The target was a DinB family protein, or possibly one domain of it, with this sequence: MAAYNAWQNGSLMSAADTLTEAARQEDRAAFFGSIQRTFSHLLWADTLWMSRFDRWDKPAGGIAESVQFVEDWDQLCALRADADAMIRNWAKKLDEGAVEGRLAWHSGALGRDVEKPLAVCITHFFNHQTHHRGQIHAMLTAAGARPGDTDLFAMPEAP

The binder was a nanobody, which started as: EVQLVESGGGLVQPGGSLTLSCAASGFTIVFFSMAWYRQAPGKKRELVAAISSSGDTEYMDSVKGRFTISRDNAKNSVYLQMNSLRAEDTAVYYCARYHREYNDVDSWGQGTLVTVSS

This is the structural model for those sequences.
Amino acid sequence: MAAYNAWQNGSLMSAADTLTEAARQEDRAAFFGSIQRTFSHLLWADTLWMSRFDRWDKPAGGIAESVQFVEDWDQLCALRADADAMIRNWAKKLDEGAVEGRLAWHSGALGRDVEKPLAVCITHFFNHQTHHRGQIHAMLTAAGARPGDTDLFAMPEAP
Amino acid sequence: EVQLVESGGGLVQPGGSLTLSCAASGFTIVFFSMAWYRQAPGKKRELVAAISSSGDTEYMDSVKGRFTISRDNAKNSVYLQMNSLRAEDTAVYYCARYHREYNDVDSWGQGTLVTVSS
């Protein structure tokens, strides 16, 4: 899943990069409004989950501020690429035994401490990415951009 | 593999200045806290300065106002500017990938020696 996420994030970012800054920031009535705000939220959420999985620093701000986590487009692209490379490396190193444990954290969204199976948390992590990429893909096509193929089996083999 | 390579150590007179550099490879520092530790002969390794992924800094009391930690995410590097050096600053200085929440380190550099001597 990590390789697929990196491939899809690259495809969507390339498509978004063909638009003007104003087009990326335009409110398109999506859940987070615009293409750029949805990309920002996605990176924020990935960073938060990776702080739980792989001891990355927690991102600044809560979920309400996530849409403003990275406001500079070039920085957002660079950070997305760096995050995806690191997530791929983390996923390659996962031991089958490491997936069997439980994960405990304080949920800002629920306002309480929670504990869940690690495998379910990892499944949610990848599902959340796909969910918001679906929103971004819809906005990109509405804006006249052309994202690449989304079929997992069309993914190029690693160089 | 995570690698941290320090440079810039050397012999310097009291009151002098020195800049330490730490080049990271195998990961990008942008998502991590980074730190400088030091170990004087016969002493335990101690935290000197730390910098979070957002740029927040912390310093041990004896170096506040004299040392400055900084990060350059584009060069994947961390720096320690050391001014007004004193004999008690003599130590091997280590770059570290630091976990502020747990107050621990998961990766160390090889160290660079700083000697402050008249």

The site joined a helical patch of the target (Thr47, Leu79, Asp82, Ala83 and Met86) to a loop bearing Arg55, Trp56, Asp57, Lys58 and Pro59, with Phe69 nearby. At the start, the binder's CDR1 lay across patch and loop, CDR2 met target Asp57, and CDR3 faced the loop's two basic residues. Numbering is sequential along each chain and follows no antibody scheme. All structures and binding outcomes here were computed, not measured.

The first mutant, Tyr102Ser, replaced a CDR3 ring that rested on target Arg55. The predicted consequence was stronger binding, and the edit was kept. Serine hardly reached Arg55, but binder His99 gained a hydrogen bond to it and binder Asp106 a salt bridge. Removing the ring probably let these polar partners approach.

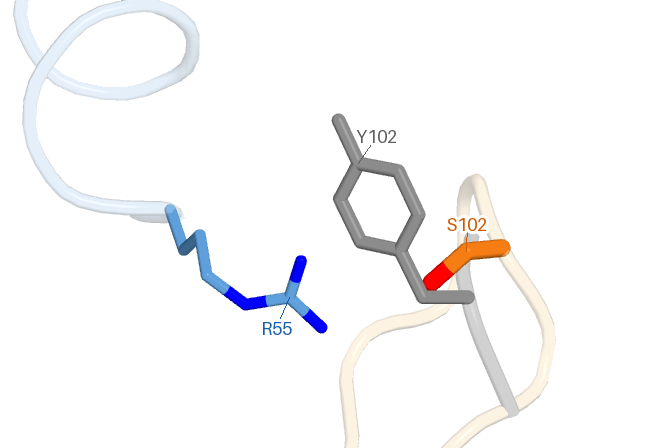
Tyr102Ser beside target Arg55, with the old side chain gray, the new one orange and the target blue. Here and below, any dashes link polar atoms that lie close in one sampled model; only those that persist from model to model count as bonds in the text.

Ser33Ala+Glu101Ala removed a CDR1 hydroxyl bonded to target Asp57 and a CDR3 acid that by now only grazed target Lys58. With these edits, predicted binding went up, and both were carried forward. Ala33 lay against Asp57, Ala101 made no lasting contact, and binder Arg100 gained a salt bridge to Asp57 and a hydrogen bond to the Lys58 backbone. Recruiting that arginine may explain the gain, though neither edit was tested alone.

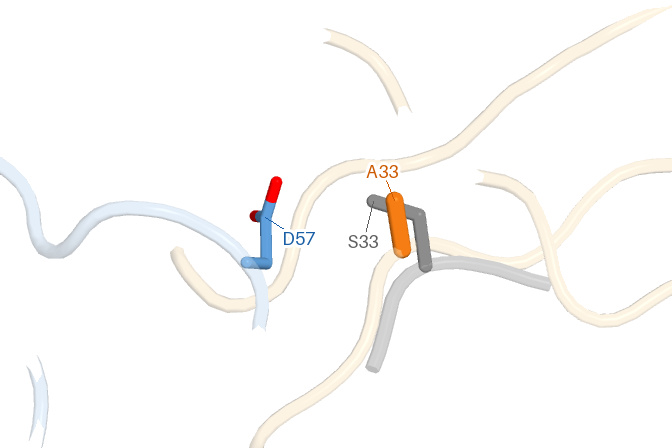
Ser33Ala beside target Asp57.

Ser53Phe changed a CDR2 serine that hydrogen-bonded to target Asp57. Modelled engagement was comparable to that of the best design so far, and the edit was set aside. The new residue kept a backbone hydrogen bond and reached target Thr47, Pro59 and Phe69, perhaps just repaying the lost hydroxyl bond.

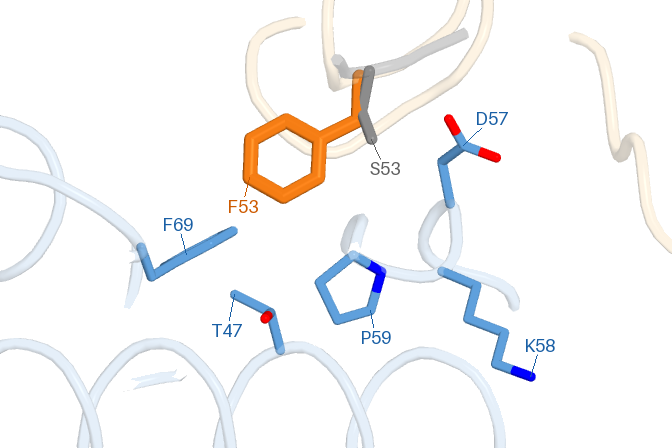
Ser53Phe among target Thr47, Asp57, Pro59 and Phe69.

Thr28Ser+Phe32Arg+Ala33His altered CDR1, where Thr28 touched target Met86, Phe32 touched target Arg55, Trp56 and Met86, and Ala33 touched target Asp57. The combination seemed to diminish predicted affinity greatly. Despite new hydrogen bonds, Arg32 gave up the nonpolar contacts and brought positive charge near Arg55, while binder Arg100 lost its hold on the loop. Repulsion and crowding by His33 were both plausible causes.

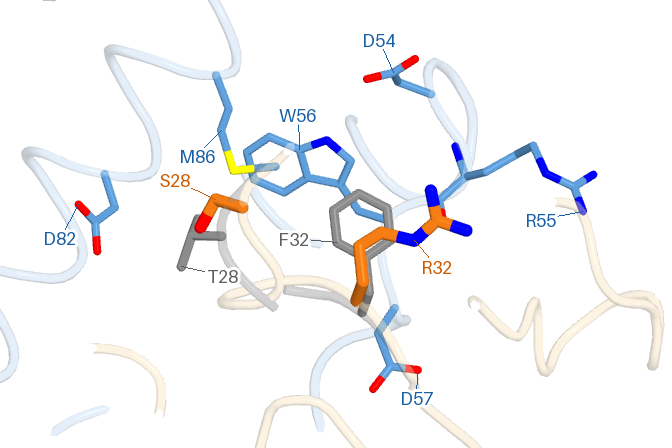
Phe32Arg and Thr28Ser near target Arg55, Trp56, Asp82 and Met86.

Thr28Ile exchanged the threonine beside target Met86 for a larger, nonpolar residue. Relative to the best design so far, computed binding was about unchanged, and threonine stayed. Isoleucine added contact with target Asp82, to no evident benefit.

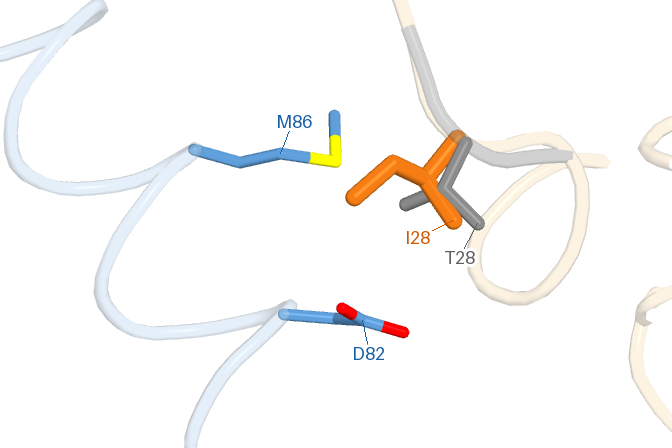
Thr28Ile beside target Asp82 and Met86.

Phe31Arg+Ser52Met+Arg100Ile involved all three CDRs. Phe31 had nestled among target Trp56, Leu79, Asp82, Ala83 and Met86, Ser52 had brushed target Asp57, and Arg100 had paired with that acid. The predicted consequence was much weaker binding. The mutant could not be placed reliably on the target, so its contacts were unknown, but putting a charge in a mostly nonpolar pocket while removing a salt bridge was probably costly.

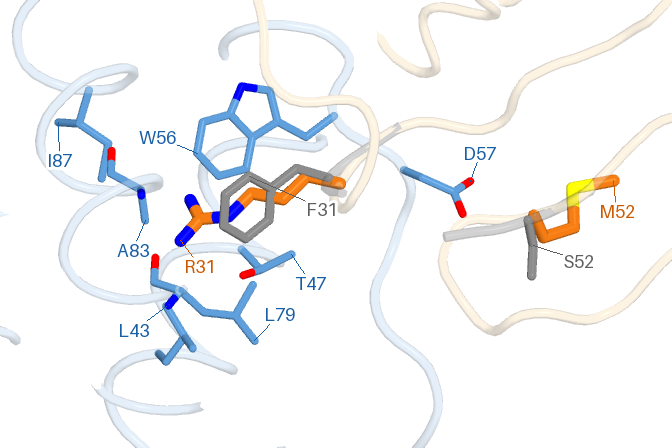
Phe31Arg and Ser52Met, laid onto the earlier design's pose, near target Trp56, Asp57, Leu79 and Ala83.

His99Arg replaced the CDR3 histidine that hydrogen-bonded to target Arg55. With this edit, predicted binding went down. The new arginine still touched Arg55 but lacked the bond, and the two positive charges presumably repelled each other.

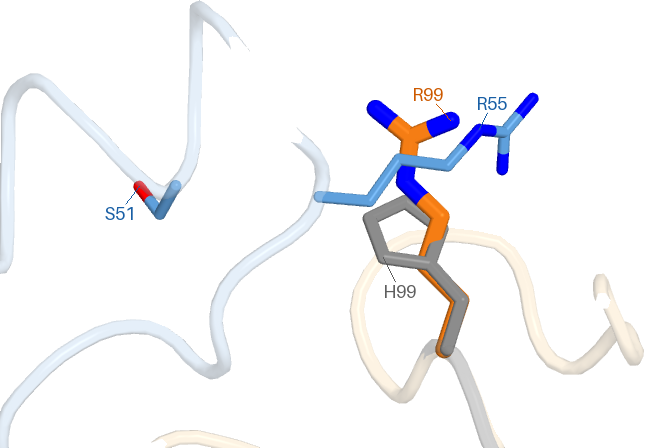
His99Arg near target Ser51 and Arg55.

Ser52Arg+Ser53Phe+Ala101Asp changed two serines, one grazing and one bonded to target Asp57, and an alanine with no steady partner. Modelled engagement improved, making this the best design so far. Arg52 took over the Asp57 salt bridge from binder Arg100, Phe53 covered target Thr47, Pro59 and Phe69, and Asp101 paired with target Lys58. Binder Phe31 also reached Thr47. Since Ser53Phe alone had been neutral, the charged edits probably contributed, perhaps in concert with the ring.

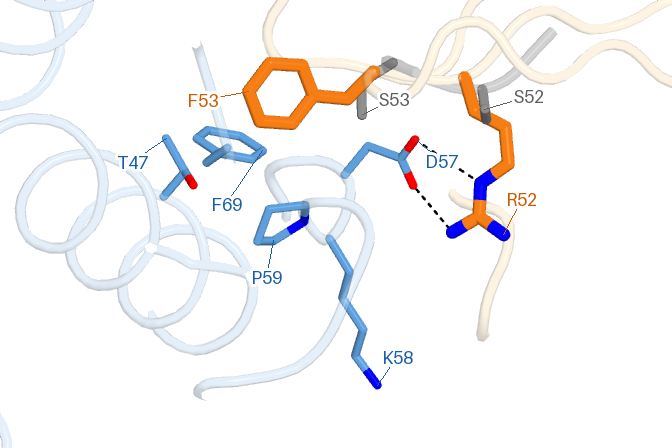
Ser53Phe and Ser52Arg among target Thr47, Asp57, Lys58, Pro59 and Phe69.

Phe31Trp+Asp101Trp enlarged the ring in the pocket beside target Trp56 and replaced the partner of target Lys58. The pair appeared to lower predicted affinity sharply. Trp31 remained in the pocket, even adding contact with target Leu43 and a hydrogen bond to target Asp82, whereas Trp101 scarcely met Lys58. The lost salt bridge was a likely cost; the contacts did not show whether the larger ring also hurt.

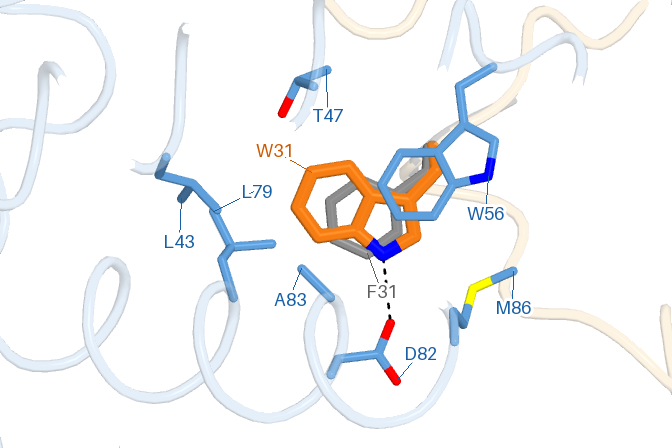
Phe31Trp among target Leu43, Trp56, Leu79, Asp82 and Met86.

Ala33Ser+Arg52Asp+Phe53Ser changed three residues around target Asp57, including its salt-bridge partner. Against the best design so far, computed binding deteriorated greatly. Both serines hydrogen-bonded to Asp57, but the salt bridge and the ring's packing were gone. Asp52 made little contact, as might be expected of one acid facing another.

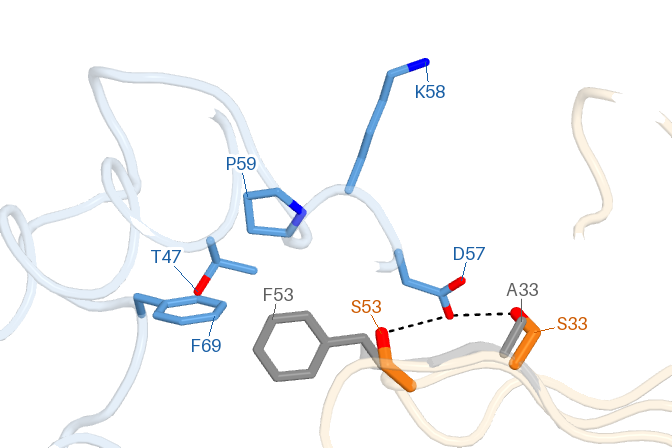
Phe53Ser and Ala33Ser near target Thr47, Asp57, Pro59 and Phe69.

Thr28His+Phe32Ile replaced a threonine now touching target Asp82 and Met86 and the ring spanning target Arg55, Trp56 and Met86. Weaker binding was the predicted result. His28 kept both contacts, while Ile32 lost Arg55, suggesting that a flat aromatic face suited the arginine better than a branched chain did.

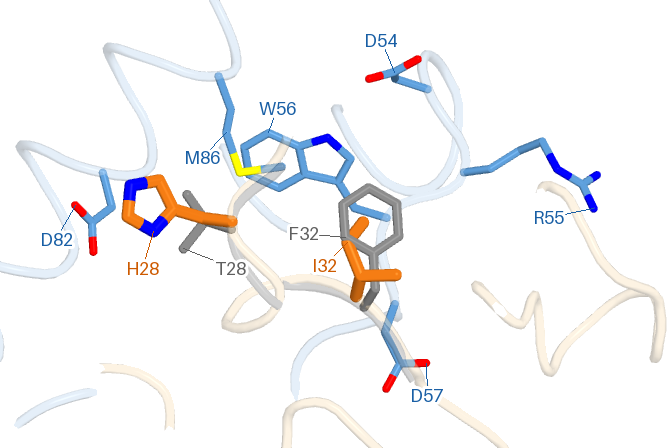
Phe32Ile and Thr28His near target Arg55, Trp56, Asp82 and Met86.

Arg52Tyr+Phe53Val+Asp101Lys exchanged the partners of target Asp57 and Lys58, along with the ring on target Thr47, Pro59 and Phe69. When these edits were made, predicted binding fell. Tyr52 and Val53 touched only Asp57, and Lys101 found no stable contact. Losing both salt bridges and the ring's reach probably accounted for the decline.

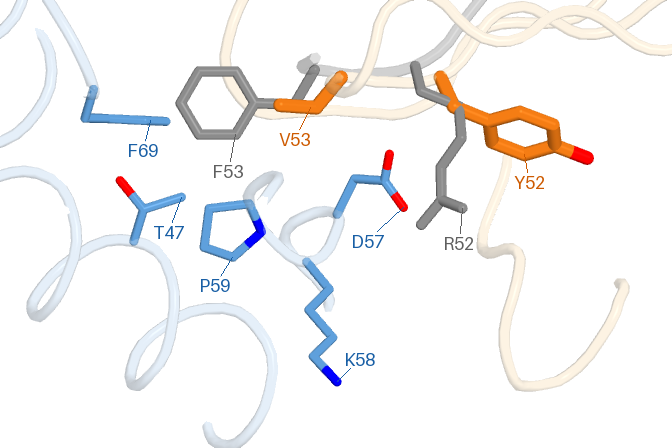
Phe53Val and Arg52Tyr near target Thr47, Asp57, Pro59 and Phe69.

Phe32Leu+Ala33Leu replaced the ring on target Arg55, Trp56 and Met86 and the methyl group against target Asp57. Modelled engagement was greatly reduced. Leu32, like isoleucine, missed Arg55, and binder Thr28, Val30 and Phe31 each lost a contact, although others formed. Bulk at position 33 may have shifted CDR1.

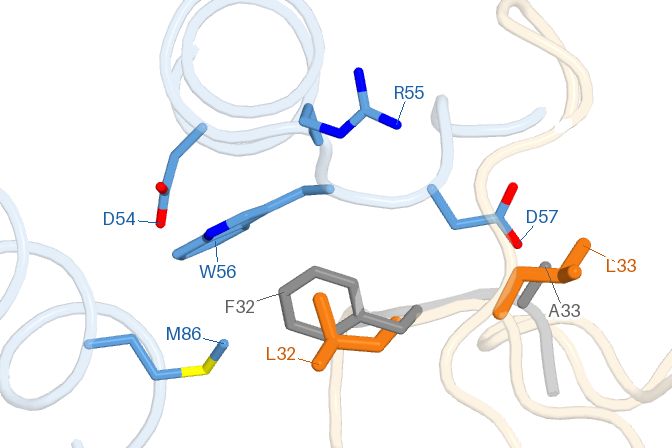
Phe32Leu and Ala33Leu near target Arg55, Trp56, Asp57 and Met86.

Phe53Ile+Asp101Arg+Asp106Gly removed the CDR2 ring over target Pro59 and the CDR3 acids paired with target Lys58 and Arg55. Together they seemed to cut predicted affinity severely. Ile53 held only target Asp57, Arg101 merely skimmed target Trp105 and His106, and Gly106 had no steady partner. Poorer charge matching and reduced packing probably both mattered.

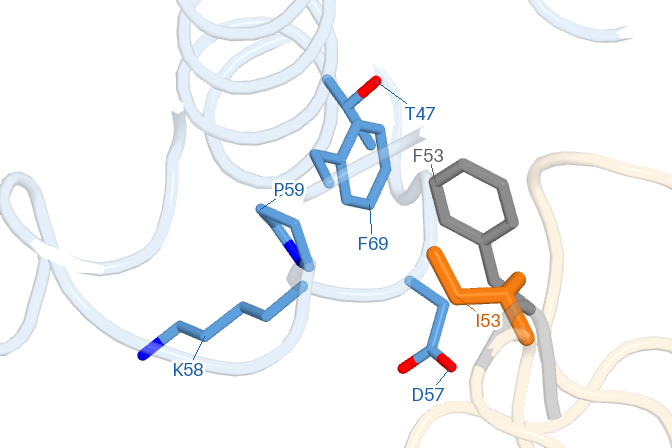
Phe53Ile among target Thr47, Asp57, Pro59 and Phe69.

Thr28Ser+Arg52Ser+Phe53His changed the neighbour of target Asp82 and Met86, the partner of target Asp57, and the ring on target Thr47, Pro59 and Phe69. Relative to the best design so far, computed binding was far poorer. Ser28 lost Asp82, Ser52 hardly reached Asp57, and His53 bonded to Asp57 but missed Thr47 and Phe69. Binder Arg100 resumed the salt bridge, apparently without making up for these losses.

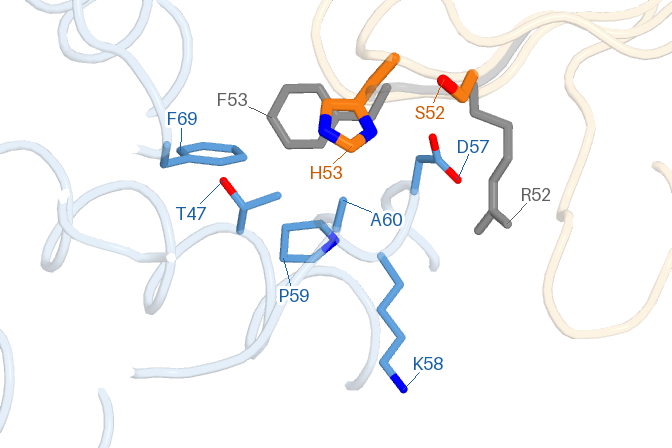
Phe53His and Arg52Ser near target Thr47, Asp57, Pro59 and Phe69.

Phe31Val shrank the residue seated among target Thr47, Trp56, Leu79, Asp82, Ala83 and Met86. The predicted consequence was weakened binding. Valine kept the backbone hydrogen bond to target Asp57 but touched only Trp56 and Met86 in the pocket, probably leaving it underfilled.

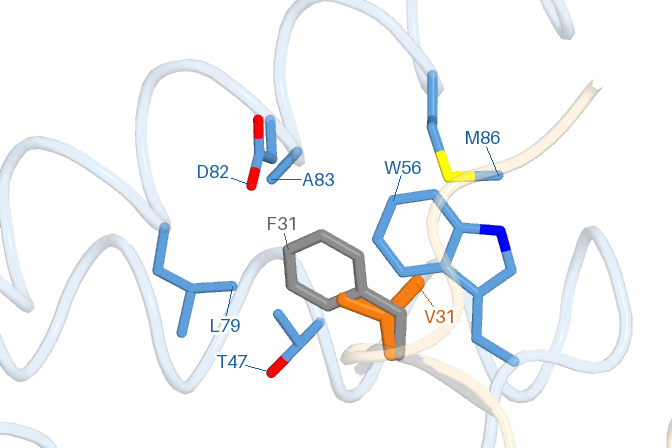
Phe31Val among target Thr47, Trp56, Leu79, Asp82, Ala83 and Met86.

The best design overall was the eighth mutant, which differed from the start by Ser33Ala+Ser52Arg+Ser53Phe+Glu101Asp+Tyr102Ser. Its predicted binding was far better than that of the starting nanobody, and its interface was modelled with moderate confidence. Its sequence was: EVQLVESGGGLVQPGGSLTLSCAASGFTIVFFAMAWYRQAPGKKRELVAAIRFSGDTEYMDSVKGRFTISRDNAKNSVYLQMNSLRAEDTAVYYCARYHRDSNDVDSWGQGTLVTVSS

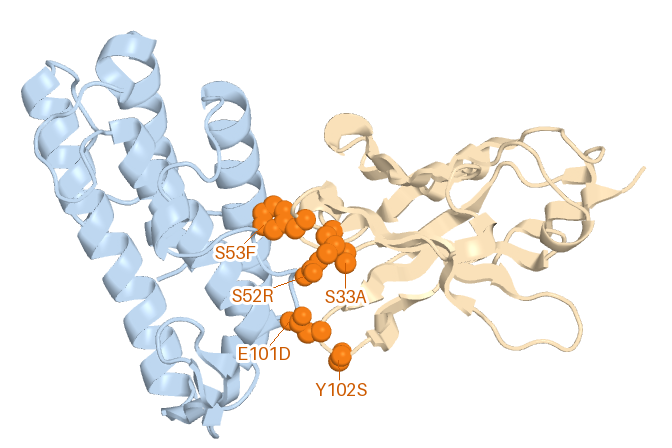
The final complex, with the target pale blue, the binder pale orange and the side chains that differ from the start as orange spheres.

The predictions favored a binder that combined aromatic packing with charges matched to the target loop. Phenylalanine suited binder position 31 in the pocket, position 32 across target Arg55, Trp56 and Met86, and position 53 over target Thr47, Pro59 and Phe69, though the last brought no gain alone. The preferred charges were an arginine at 52 for target Asp57, an aspartate at 101 for target Lys58, and acids at 104 (never varied) and 106 for target Arg55, which binder His99 also touched. Small residues suited 33 and 102, while 28 accepted threonine or isoleucine.

The predictions disfavored positive charge facing target Arg55 or Lys58, an acid facing target Asp57, bulk at 33, and aliphatic or polar substitutes for the three rings. Because most edits came in groups, the clearest single-position preferences were serine over tyrosine at 102, histidine over arginine at 99, and phenylalanine over valine at 31.